The binder covers a largely hydrophobic surface of a transposase from Actinomycetes, possibly a single domain of that protein. The surface spans several strands and neighboring short helices, with acidic residues along its rim.

Target sequence: MGQWRGPDGILVEAIILDDRPLLRVTHNIGGRTYLRGYCHNVTELHRHGVDLAELVEDRPLDHPETPGRP

The starting design is a 93-residue helical minibinder: EEEEEEEEEEEEDRELEALIGSMILNFVASVRKYIKRAKSEEKARRIARVATRLLLAIIRAVLRRAGKKDSYVRKYEELITRLIEEIIRERRR

The predicted pose of the binder on its target:
Amino acid sequence: MGQWRGPDGILVEAIILDDRPLLRVTHNIGGRTYLRGYCHNVTELHRHGVDLAELVEDRPLDHPETPGRP
Amino acid sequence: EEEEEEEEEEEEDRELEALIGSMILNFVASVRKYIKRAKSEEKARRIARVATRLLLAIIRAVLRRAGKKDSYVRKYEELITRLIEEIIRERRR
């Protein structure tokens, strides 16, 4: 599964929920993660404050302790 | 013969293809305006790159849930790249 990080602790994840493909947007502040919402497209991403031009892909090889919390 | 089983698998594949096709069209349509309104071609290309990788990650998850091989992603990658490149060309007009 892919993860993208944006400014101000934004994290976007590609997921499947009940056979529905979605983008999950979360917000990490001070080491705590908050759910912003689920998105189906770019318009909804922008509504949640996500700018695609600002996203940087996050790869597990750079951060092998993925199972931990922030 | 496997007439019932084969027909069922073909229908499931058709449904999967329709789902992925719809996802691609909807996602590309939503990104089109952001690519076209970007202040520079550099920003438009950055948006395009991220959008392509986001969509491919979604498609890969859908395909893996459906039990499809990783190689199945390649045809969608080619299609998505062509669709988004066409949007970049529209921007230049």

All structures and binding effects described here are computed, not measured. Each mutant is compared with the parent, the best design up to that point, and mutations always refer to the binder.

## Mutant 1

Q: What does Lys43Leu + Arg46Tyr do in helix 2?

A: It is expected to reduce affinity greatly. Both original side chains rest against target Ala53, but the mutant cannot be placed reliably on the target. Removing positive charge near the acidic rim may be the cause.

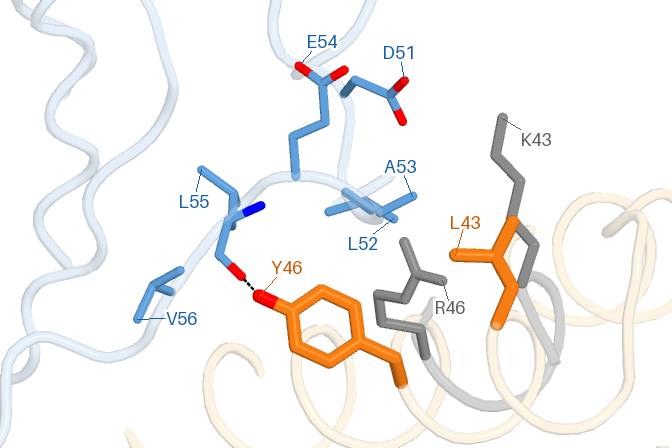
Lys43Leu + Arg46Tyr near target Asp51, Ala53 and Glu54, with old side chains gray, new ones orange and target residues blue. Dashes in these pictures mark polar contacts in a single prediction; the description keeps to bonds found in a majority of the models.

## Mutant 2

Q: How does Val50Glu + Leu54Phe, midway along helix 2, fare?

A: The result is a large predicted loss, with no dependable binding geometry. In the parent, Val50 meets target Leu52 and Leu55, while Leu54 meets target Trp4. Burying a carboxylate among leucines is probably costly, though the phenylalanine may contribute.

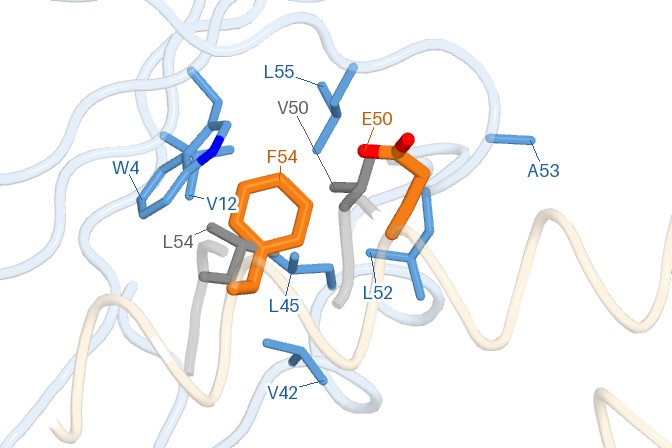
Val50Glu + Leu54Phe beside target Trp4, Leu52 and Leu55.

## Mutant 3

Q: What follows from Leu54Ala + Ala61Tyr + Arg65Glu, all in helix 2?

A: The calculation strongly disfavors it and finds no convincing complex. Alanine offers target Trp4 less surface, tyrosine adds bulk near target Met1 and Ile16, and glutamate replaces a salt bridge to target Asp19 with a like charge. Any of these could be responsible.

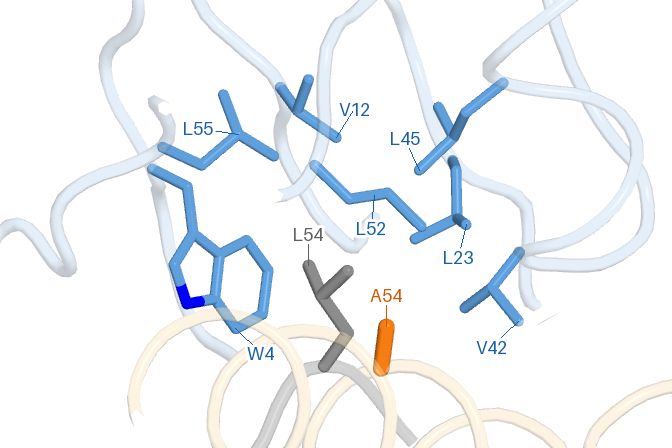
Leu54Ala with target Trp4, Val12, Leu23 and Leu45.

## Mutant 4

Q: And Arg46Glu + Leu54Ile + Arg65Gly, in the same helix?

A: Predicted affinity falls sharply, and the binder's position is uncertain. The arginines that touched target Ala53 and paired with target Asp19 are gone. Glycine and the β-branched isoleucine also favor helices less than the residues they replace, so the cause cannot be singled out.

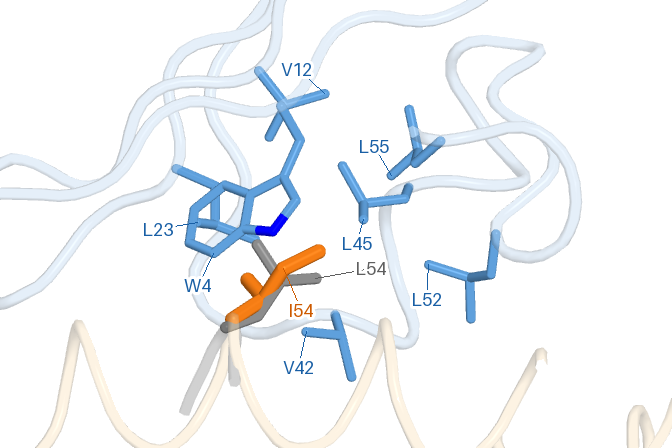
Leu54Ile with target Trp4, Leu23 and Leu45.

## Mutant 5

Q: What happens with Phe27Leu in helix 1 + Leu54Phe in helix 2?

A: This pair is disfavored by the calculation. Phe27 reaches target Leu23, Asn41 and Val42, whereas leucine keeps only Val42. Phe54 retains target Trp4 and picks up Leu23, but binder Arg46 leaves target Ala53. The new ring apparently fails to make up for the one removed.

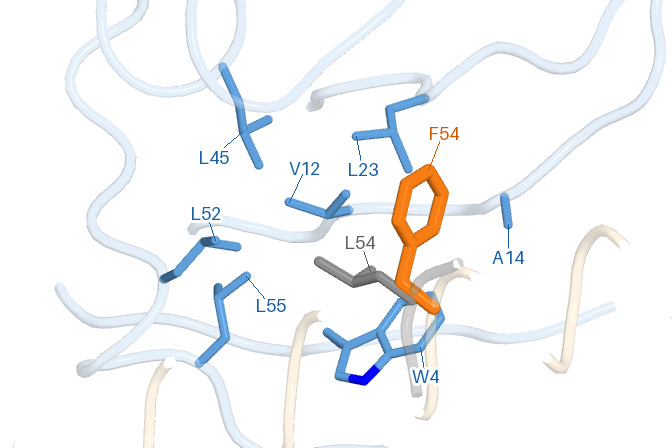
Leu54Phe among target Trp4, Val12 and Leu23.

## Mutant 6

Q: What is the effect of Ala61Leu, late in helix 2?

A: It is expected to enhance affinity. Alanine touches target Met1 and Ile16; leucine gives up Met1 but lies along the strand formed by Ala14, Ile15 and Ile16. The larger aliphatic group probably buries more of this nonpolar surface. This mutant becomes the parent.

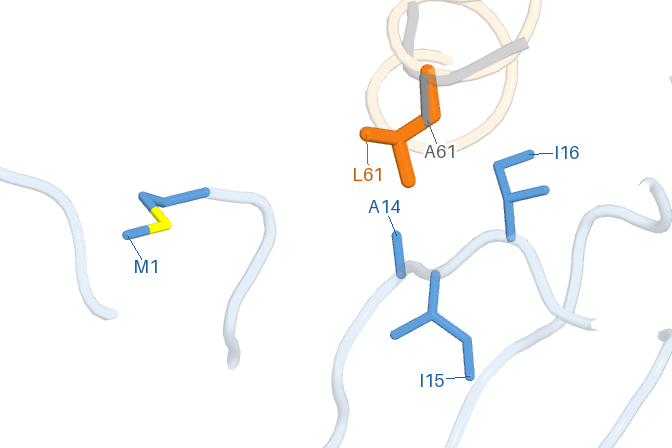
Ala61Leu against target Ala14, Ile15 and Ile16.

## Mutant 7

Q: How does Lys43Glu + Arg53Met, in helix 2, compare?

A: It brings a large predicted loss, and no trustworthy complex emerges. Lys43 lies against target Ala53, while Arg53 touches target Trp4 and forms a salt bridge with Glu57, despite the target's nearby Arg59. Losing that bridge and bringing a negative charge to the acidic rim may both hurt.

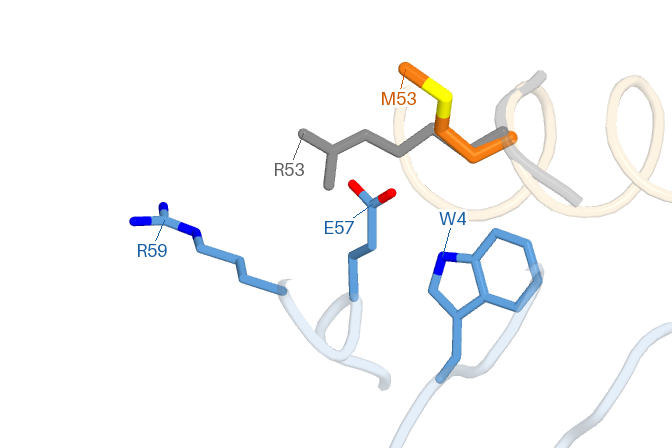
Arg53Met near target Trp4, Glu57 and Arg59.

## Mutant 8

Q: What does Leu54Pro do on its own?

A: The calculation disfavors it heavily, leaving the binding mode unresolved. Leucine contacts target Trp4 from the middle of helix 2. Proline lacks a backbone amide hydrogen and probably distorts this helix, which carries much of the interface.

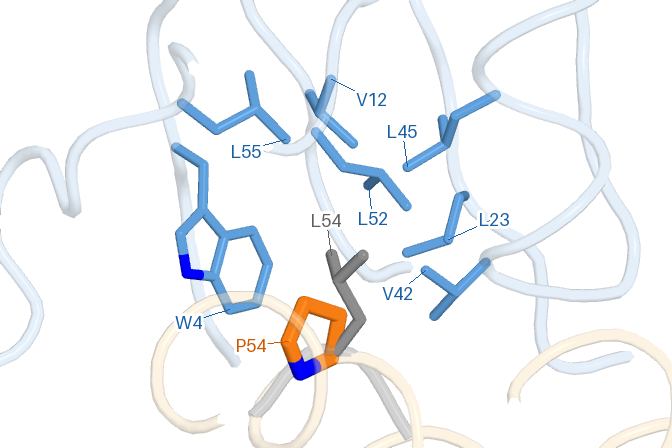
Leu54Pro with target Trp4, Leu23 and Leu45.

## Mutant 9

Q: What comes of Tyr34Val in helix 1 + Leu54Met in helix 2?

A: The pair gives a predicted gain and is carried forward. Met54 extends beyond target Trp4 to Val12 and Leu45, suggesting that a flexible chain suits this pocket. Val34 keeps target Val42 and His46 but releases Thr43, while binder Ser30 gains hydrogen bonds to target Asn41 and Thr43. Some packing by binder Phe27, Ser30 and Arg53 is lost, and neither mutation can be credited alone.

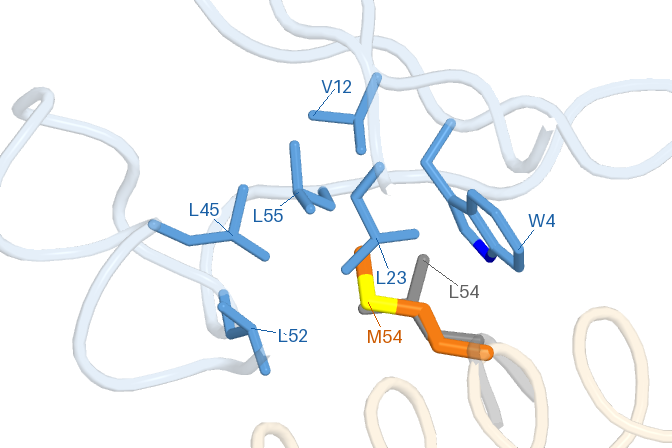
Leu54Met among target Trp4, Val12 and Leu45.

## Mutant 10

Q: How does Lys43Arg + Ile58Leu, in helix 2, turn out?

A: The calculation favors it, making it the new parent. Arg43 keeps the lysine's contact with target Ala53 and salt bridge to Asp51, and adds a bridge to target Glu54. Leu58 holds target Pro21 and Leu23 and also reaches Ala14 and Leu22. Binder Phe27 regains target Leu23, while binder Ala57 leaves Trp4. Broader charge pairing and a better hydrophobic fit could each help.

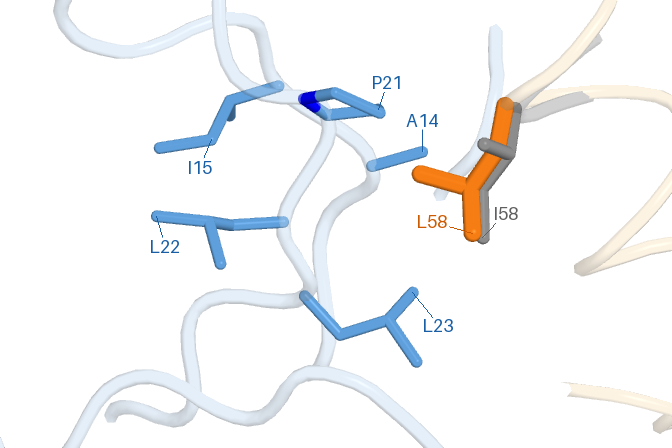
Ile58Leu against target Ala14, Pro21, Leu22 and Leu23.

## Mutant 11

Q: What does the charge reversal Lys75Glu do in helix 3?

A: Predicted affinity is essentially unchanged, and the parent stays. Neither side chain makes lasting contact with the target, which probably explains why the charge matters little.

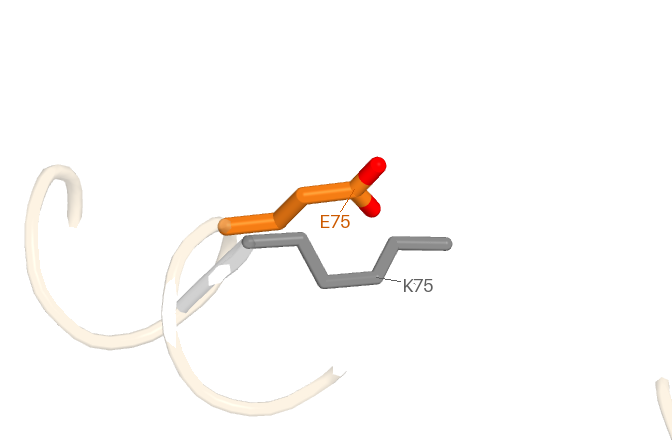
Lys75Glu, with no target residue close enough to draw.

## Mutant 12

Q: What about Phe27Tyr + Arg46Glu + Ala51Ile, across helices 1 and 2?

A: A steep drop in affinity is expected. Tyr27 keeps target Asn41 and Val42 but loses Leu23, and Glu46 only grazes target Ala53. Ile51 presses against target Val42 and Leu52, which alanine just brushed. Binder Ser30 loses its backbone partners at target Val42 and Thr43, and binder Val31 leaves Val42, so the added bulk may be pushing helix 1 away.

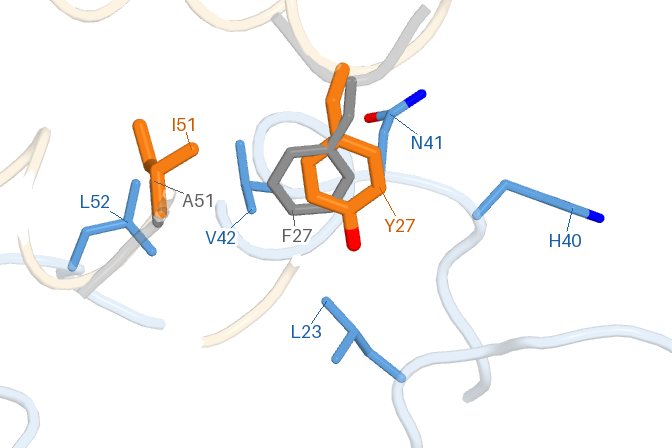
Phe27Tyr + Ala51Ile around target Leu23, Asn41, Val42 and Leu52.

## Mutant 13

Q: How does Leu25Tyr in helix 1 + Ile87Val in helix 3 fare?

A: The calculation is about neutral, and the mutations are not kept. Neither position engages the target steadily, before or after.

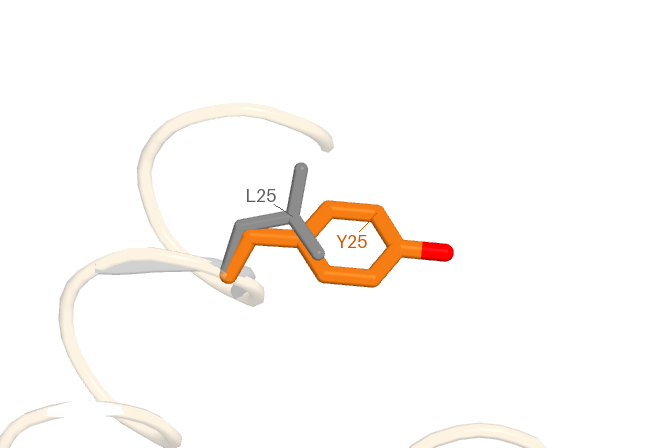
Leu25Tyr, with no target residue near enough to show.

## Mutant 14

Q: What results from Arg46Asp + Val62Trp in helix 2?

A: The outcome is a predicted loss. Asp46 drops the contact with target Ala53, and Trp62 touches only target Pro21, as valine did. The binder shifts, forming some new hydrogen bonds but pulling its Met23 off target Pro21 and its Phe27 off target Leu23 and Asn41. Either the bulky ring or the new charge could drive this movement.

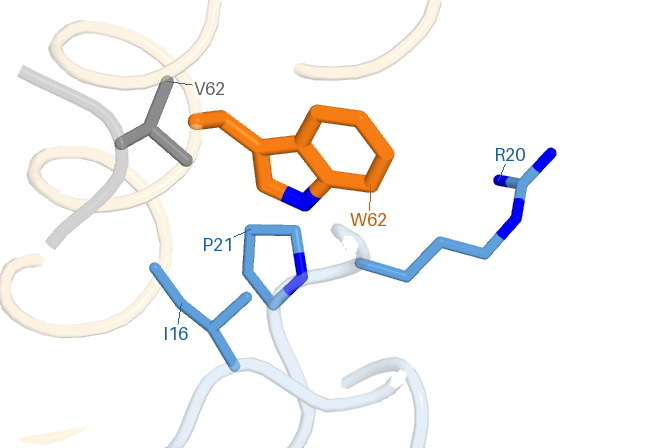
Val62Trp near target Ile16, Arg20 and Pro21.

## Mutant 15

Q: What do Glu1Asn + Leu19Phe + Thr81Ile do, at the N-terminus and in helices 1 and 3?

A: Together they are expected to enhance affinity, and they pass into the parent. Phe19 reaches target Pro21, which leucine did not, although binder Phe27 loses target Leu23. Positions 1 and 81 stay clear of the target. Aromatic rings pair well with proline, making Phe19 a plausible but untested explanation.

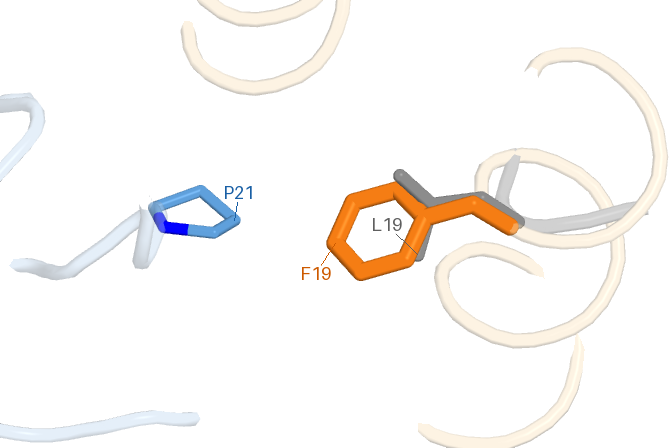
Leu19Phe beside target Pro21.

## Mutant 16

Q: What is the effect of Ser30Leu in helix 1 + Leu61Phe in helix 2?

A: The pair is strongly disfavored by the calculation. Leu30 touches target Asn41 and Thr43 but cannot reproduce serine's hydrogen bonds to them and to the Val42 backbone. Phe61 covers the same strand residues as leucine. Binder Met54 gains contacts, but Phe19, Phe27 and Val34 each lose some. The missing hydroxyl is a likely cause, though the larger ring may share the blame.

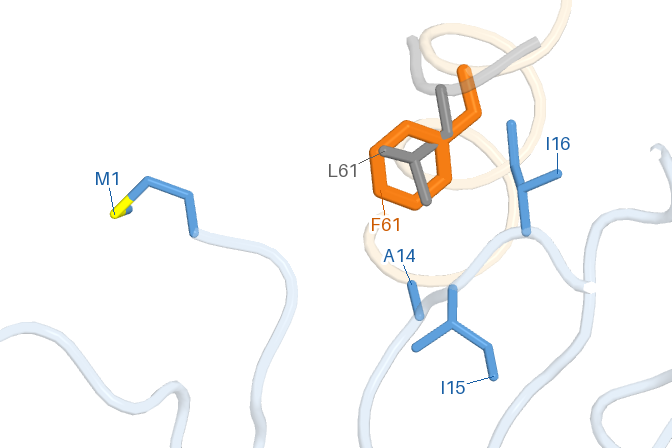
Leu61Phe against target Ala14, Ile15 and Ile16.

## What this target wants

The best design is mutant 15, with a large predicted gain over the start and a confidently modelled interface. It carries Glu1Asn + Leu19Phe + Tyr34Val + Lys43Arg + Leu54Met + Ile58Leu + Ala61Leu + Thr81Ile.

Final sequence: NEEEEEEEEEEEDRELEAFIGSMILNFVASVRKVIKRAKSEERARRIARVATRMLLALIRLVLRRAGKKDSYVRKYEELIIRLIEEIIRERRR

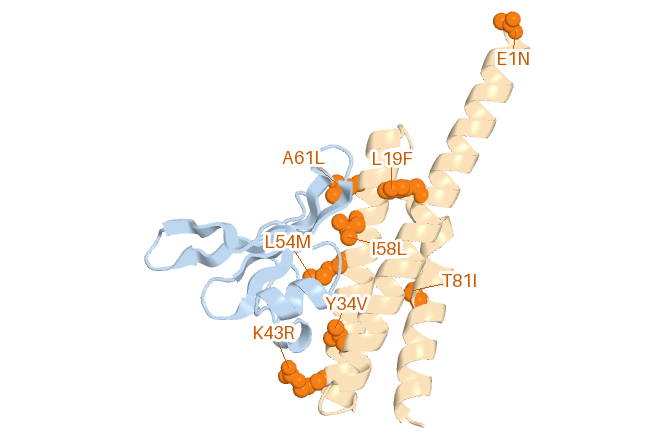
The final complex, with the target pale blue, the binder pale orange and side chains that differ from the start as orange spheres.

The predictions favor a nonpolar stripe along binder helix 2: Ile47 and Val50 against target Leu52, flexible Met54 beside target Trp4, and leucines at 58 and 61 on the strands. Leu61 is the only gain traced to a single mutation. On helix 1, they favor Phe19 and Met23 over target Pro21, Phe27, Val31 and Val34 around target Val42, and a small hydrogen-bonding Ser30 beside target Asn41 and Thr43. At the rim, binder Arg43 pairs with target Asp51 and Glu54, Arg53 with Glu57, and Arg65 with Asp19.

The calculation argues against proline in the middle of helix 2. Less certainly, because these changes came in combination, it disfavors removing the positive charges at binder positions 43, 46, 53 and 65, placing an acid at 50, replacing Phe27 or Ser30, and adding bulk at 51 or aromatic rings at 54, 61 and 62.